# Side chains at the interface of a lipoprotein minibinder

The target was a lipoprotein, or possibly one domain of it: MKTIMMFFLILFANSCYSGEEHKSTPLGEAAINIPVKWKVNKKNDCLIMRAEHVNASDYLKLCRNSSSEESEESEESDYFTMNDRGEWEAVTDGIPVLADINVTSKFTGMSAVISCKYEDDAGYHSEQCFQAEINLPKKINFIFTGRGDPSLFNYYKSIYLSFKVR

The 73-residue minibinder started as: NPQLDAIVAEYIAFNKALAAGFREDRAEIRARTGEGSPEEEERIEALRKEYYRRHKKHARASQELVLEVEENQ

A model of the two together, with the target as the first chain:
């Protein structure tokens, strides 16, 4: 009885300990919390993040973009637009999807799960992608794109929601 | 935090007002050009870009206020 209770508590502690540990990872002016066991590669102004034991197509990408304050054309988004009803929706190849407006104590942003395309040797295909955008002062933007198995999208959104300015 | 709650409430209210303004401006374009015309399509696309710029400008301003609250804590 007591030994079983001790093992039970150890298992819970180990699961929480190993499954919930995150590392604050910087990109430019910002930081996000990424599980420590995930692989992270930084290339240019982007982070490419992969969980353990995933396919190469299963990743979350965060890119920092900036533009001149004088350029109005750099204000355009490839990711979100206002529809004919005056609602924000995600740009997608499939059925239009309303954007989620995300407001935390650290940032404001928009996110959605969209239909997106990819290409391989068999041609063009459609899949689901996680998409998010955060707009900071001085025309600095952060773009999240998550691909792969839809079961990963809750993890992608959790990482996105951890966003803060350092 | 009451300051953060006020910023969140203002941001949501701004987005609702922005959507209402877009619908009004679109209705005016349709009245002037006729629904479905090539001119209507071009002007509505320009309207979407303008409203996206207004959204982004306000989002940046709201984020600056959030950062000020965080710095003062």

Two binder helices covered the site. Helix 1 lay against the target's I101–T108 stretch and M82–G86 turn. Helix 2 ran from the target's acidic loop around E75 and E76, across W88 and M110, to P137 and K106.

All structures and binding effects here came from computational prediction, not from laboratory experiments. Each design was made from, and compared with, the best one so far, called the parent sequence.

## The W88 patch and the M82 turn

The first design carried H55Y in helix 2, and the predicted outcome for engagement of the target was a large improvement. Histidine and tyrosine both rested on the target's W88 and M110, so the larger, less polar ring probably fitted this hydrophobic patch better. H55Y entered the parent sequence.

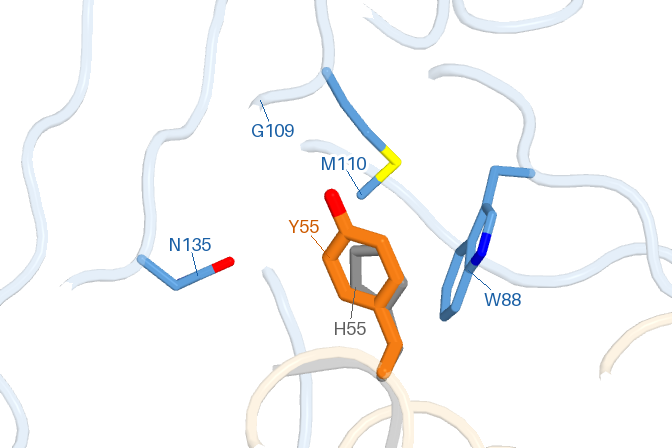
H55Y beside target W88 and M110, with the old side chain gray, the new one orange and target residues blue. Each close-up shows one of several predicted models, with close polar atoms joined by dashes; the description keeps to bonds found in a majority of the models.

When we introduced F22D, E45D and E64R, we saw much looser predicted binding. In helix 1, F22 had covered target M82, D84 and G86; aspartate reached only M82 and may have been repelled by D84. Binder D45 had no stable partner, and R64 still met target P137. Position 22 was the likeliest cause, though it was not isolated.

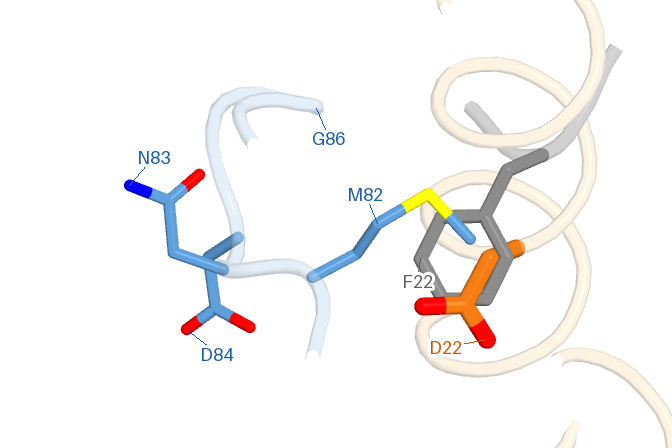
F22D beside target M82, D84 and G86.

The computed effect of Y52F, E64I and E70D on binding was strongly negative. In the parent sequence, Y52 hydrogen-bonded to target E133, E64 touched target P137, and E70 paired with target K106. The edited binder could not be placed reliably, so no new contacts were available to explain the loss.

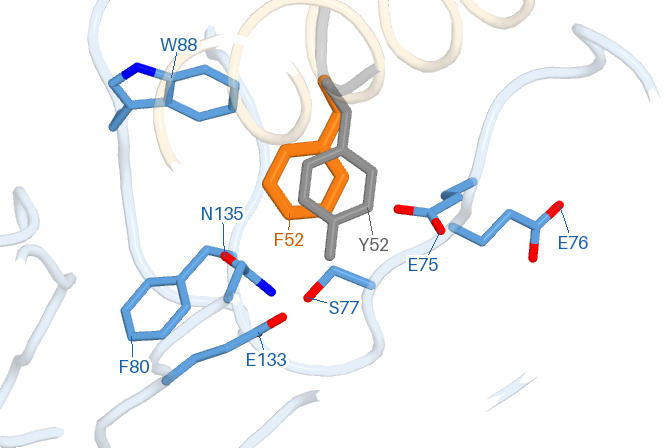
Y52F among target E75, E76, S77, W88 and E133.

Predicted binding after F22Y, Y55F and L67V was far worse than that of the parent sequence. The original residues had met the target's M82 turn, W88 patch and V165, respectively. Each edit was chemically conservative, yet together they left the binder's placement uncertain and the cause unresolved.

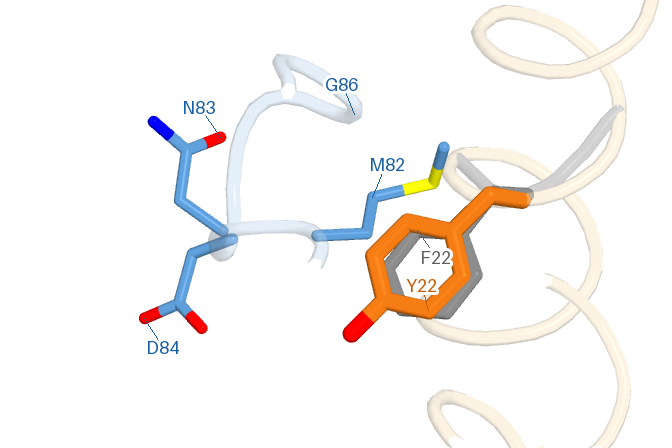
F22Y near target M82, N83, D84 and G86.

For F22Y alone, the modelled outcome was essentially no change in engagement. Tyrosine covered target M82, D84 and G86 as phenylalanine had, suggesting that either ring suited the turn. Binder R48 lost its bonds to target M82 and D84 at no evident cost. The parent sequence kept F22.

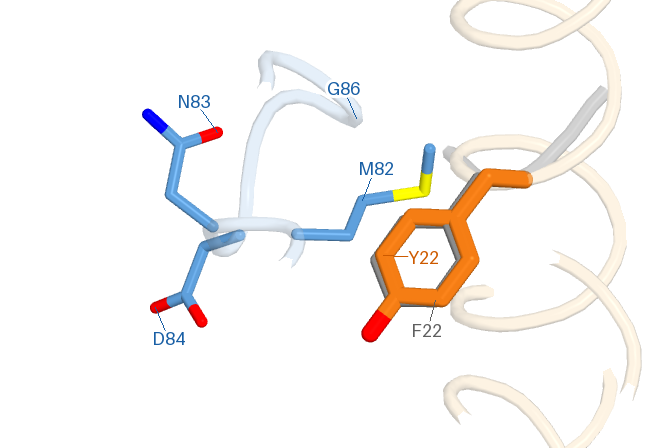
F22Y at the target's M82–G86 turn.

## The K106 edge and the acidic loop

With E70L introduced, predicted binding held about steady. Glutamate, near the end of helix 2, had formed a salt bridge with target K106, whereas leucine found no lasting contact. That peripheral bridge apparently contributed little, as is common where water competes for charges. The edit was not kept.

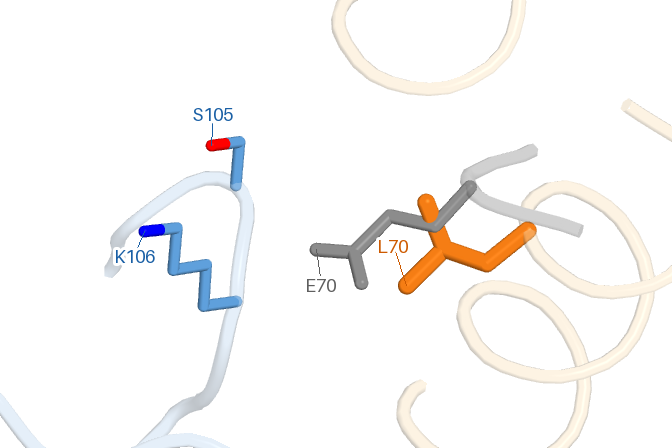
E70L near target S105 and K106.

The predicted effect of Y52T on binding was negative. Tyrosine had spanned target E75, E76, S77 and W88 while hydrogen-bonding to E133. Of these, threonine touched only W88, presumably being too short to bridge the hydrophobic patch and the acidic loop.

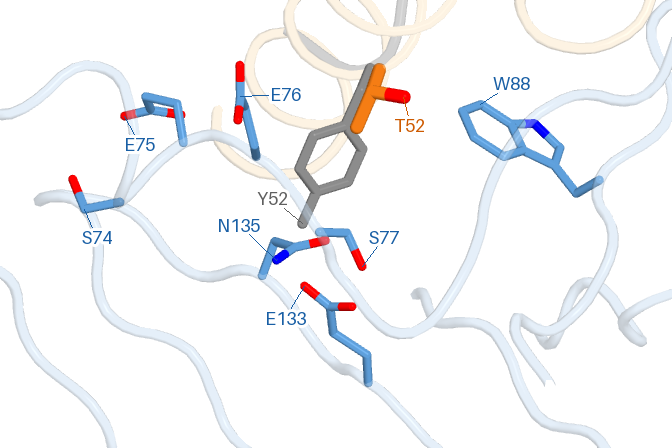
Y52T among target E75, E76, S77, W88 and E133.

## The V103–T108 stretch and the target's loops

Modelled binding after Y11R, N15E and Y55F was better than that of the parent sequence. In helix 1, Y11 had leaned on target I101, V103 and T108. Arginine kept the V103 contact and added hydrogen bonds to T108 and the backbone of T104 and F107. Binder E15 settled against target I101, which asparagine had only grazed, and F55 added target T108 to its neighbours. The new hydrogen bonds plausibly helped, but no edit was isolated. All three were carried forward.

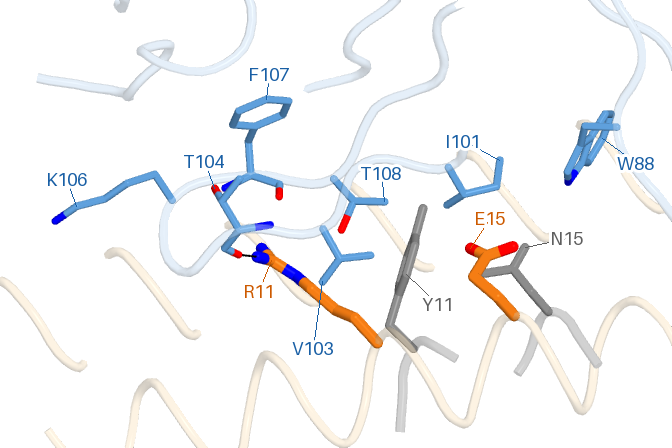
Y11R and N15E beside target I101, V103, T104, F107 and T108.

The predicted outcome of L18A, K49E and Y52F for engagement was a large loss. Alanine scarcely reached target M82, which leucine had covered. K49E removed a salt bridge with target E76 and put negative charge near the acidic loop. Binder F52 lacked the hydrogen bond to target E133 and traded E75 and E76 for F80 and M110. Any of these could have contributed.

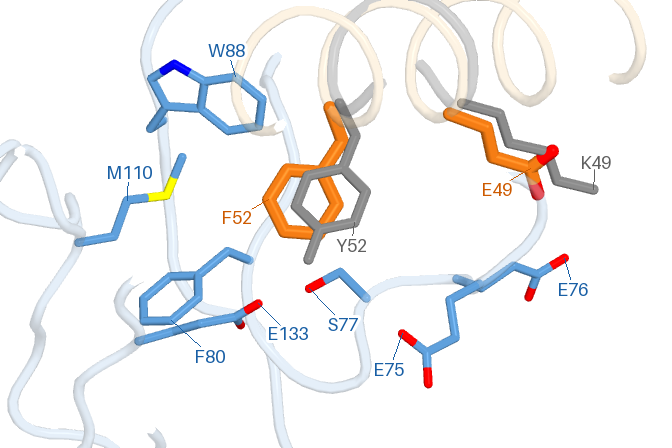
Y52F and K49E near target E75, E76, F80, W88 and E133.

On introducing I12W, R60F and Q63I, we saw looser computed binding. Tryptophan gained packing against target I101 and V103. However, R60F removed hydrogen bonds to target N141 and the L136 backbone, and Q63I removed one to the target's K106 backbone. Added hydrophobic surface seemingly did not make up for them.

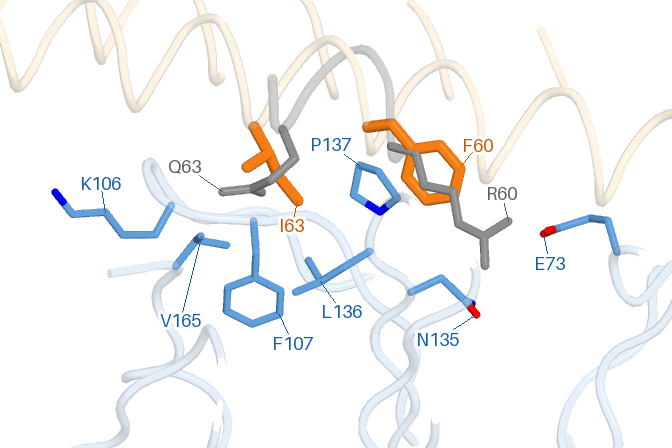
R60F and Q63I beside target K106, L136, P137 and V165.

The modelled effect of R11Y, E64F and L67Q on binding was negative. Tyrosine touched target V103 and T108 without arginine's hydrogen bonds, consistent with those bonds being useful. Binder F64 also largely lost touch with target P137, while Q67 still met target V165, so position 11 could not take sole blame.

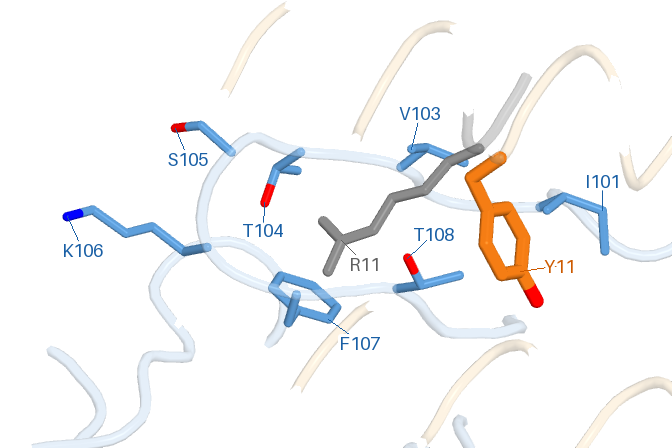
R11Y beside target V103, T104, F107 and T108.

After K49L, K56E and E64Y, expected binding was far worse than that of the parent sequence. The lysine edits removed salt bridges to target E76 and E73, respectively, while Y64 stayed against target P137. Losing two positive charges and adding a negative one beside an acidic loop was the probable cost.

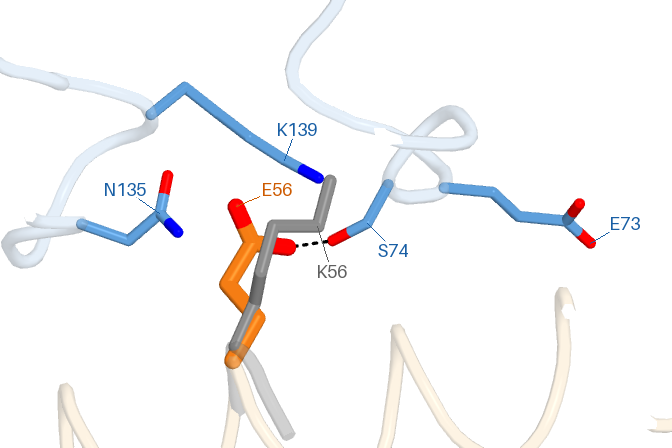
K56E near target E73, S74 and N135.

For L4H, A19N and F22T, the computed outcome was a large loss of engagement. Binder L4 had touched target S105, while A19 and F22 sat against the target's M82–G86 turn. No dependable arrangement of the complex emerged, so the missing ring at position 22 remained only a suspect.

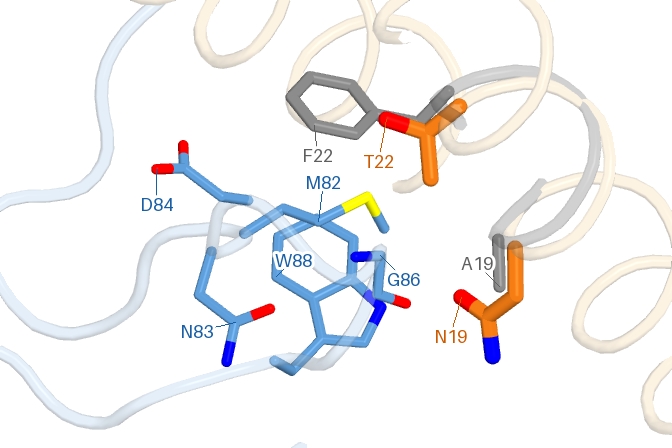
F22T and A19N near target M82, D84 and G86.

When we introduced R11K, A19G and F55Y, we saw tighter predicted binding. Lysine preserved arginine's hydrogen bonds to target T104, F107 and T108, glycine drew away from target G86, and Y55 kept phenylalanine's neighbours. Binder A59 newly touched target T108, but these modest differences did not clearly explain the gain. All three edits joined the parent sequence.

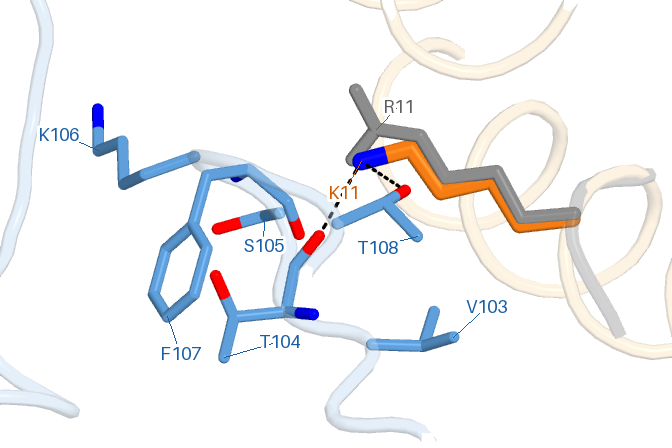
R11K beside target V103, T104, F107 and T108.

## The G86 contact and the face of helix 2

The predicted effect of G19A, Y52R and Y55F on binding was strongly negative. Despite its positive charge, R52 lost tyrosine's contacts with the target's acidic loop and E133, keeping only W88. Binder A19 had no stable partner, and F55 stayed on the hydrophobic patch. Both had appeared in an earlier parent sequence, making Y52R the likeliest cause.

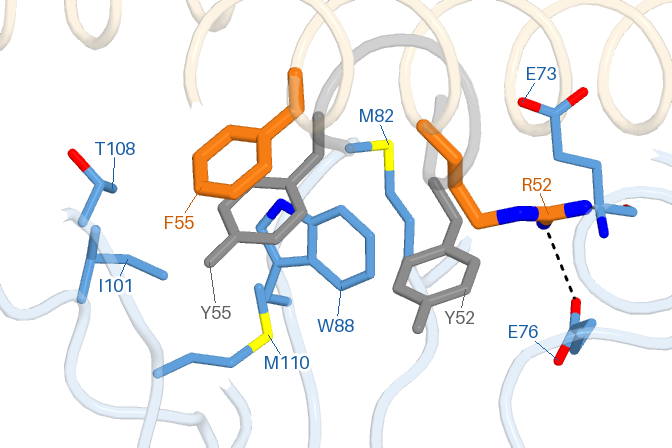
Y52R and Y55F near target E76, W88, T108 and M110.

Computed binding after G19Y, A59S and E70D fell far below that of the parent sequence. The binder's position was too uncertain to read contacts from. Tyrosine may have crowded target G86, which glycine had only brushed, but the edits facing target T108 and K106 could not be excluded.

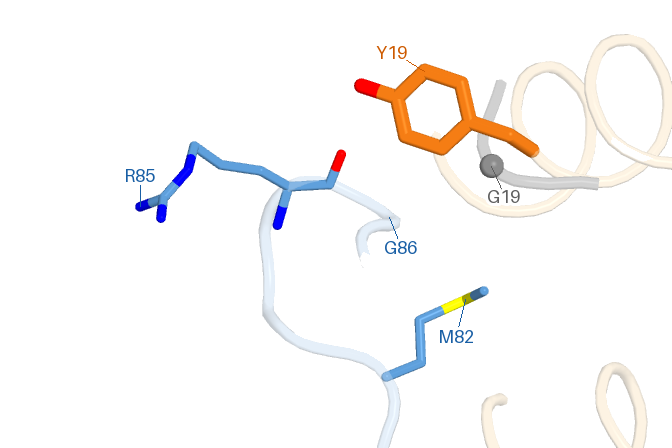
G19Y laid onto the parent sequence's pose, near target M82, R85 and G86.

E70L was tried again on this parent sequence, and the predicted outcome for engagement was no appreciable change. Leucine again gave up the salt bridge with target K106 without replacing it, supporting the view that the bridge was dispensable. E70 stayed.

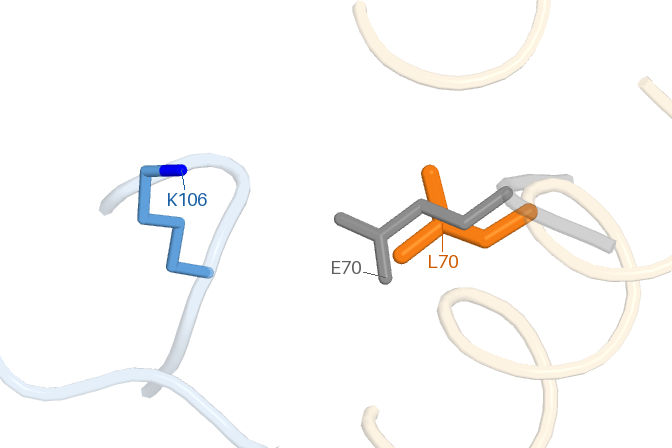
E70L beside target K106.

With K56N introduced, modelled binding stayed about level. Lysine had hydrogen-bonded to the target's S74 backbone; asparagine bonded to target E75 and N135 instead. A neutral polar side chain thus seemed sufficient here. The edit was not carried forward.

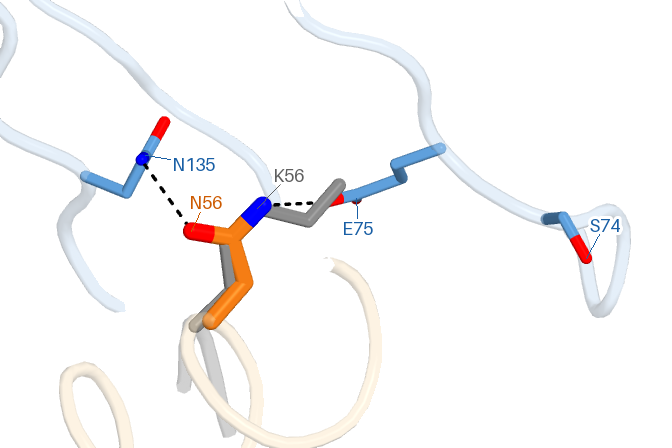
K56N beside target S74, E75 and N135.

## What the target favored

The best design overall differed from the start by Y11K, N15E, A19G and H55Y, and was predicted to bind far better: NPQLDAIVAEKIAFEKALGAGFREDRAEIRARTGEGSPEEEERIEALRKEYYRRYKKHARASQELVLEVEENQ

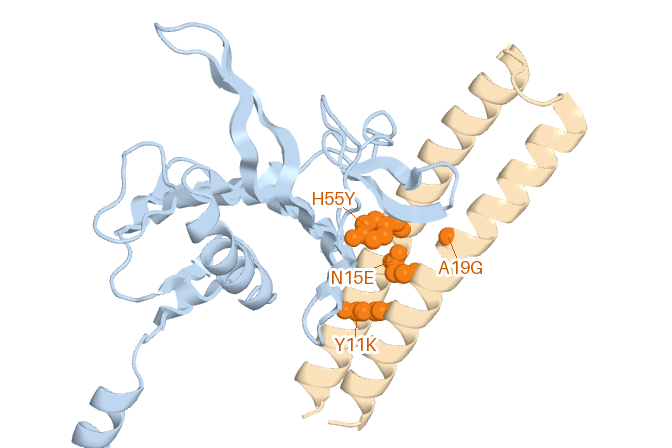
The final complex, with the target pale blue, the binder pale orange and side chains that differ from the start as orange spheres.

The predictions favored an aromatic core on the binder. Tyrosine clearly outperformed histidine at position 55, over target W88 and M110, and phenylalanine also appeared there in an improved design. Position 52 favored tyrosine, linking target W88, E133 and the acidic loop; every design that replaced it fared worse. Position 22 accepted phenylalanine or tyrosine against the target's M82 turn.

Around that core, with evidence only from combined edits, the predictions favored lysine or arginine at binder position 11, K49 beside the acidic loop, and R60 and Q63 hydrogen-bonding to the target's backbone. Position 70 tolerated leucine, and position 56 asparagine. The predictions argued against threonine or arginine at 52 and, less certainly, against small polar residues at 22, larger residues at 19, hydrophobic replacements at 60 and 63, and negative charge at 49 or 56.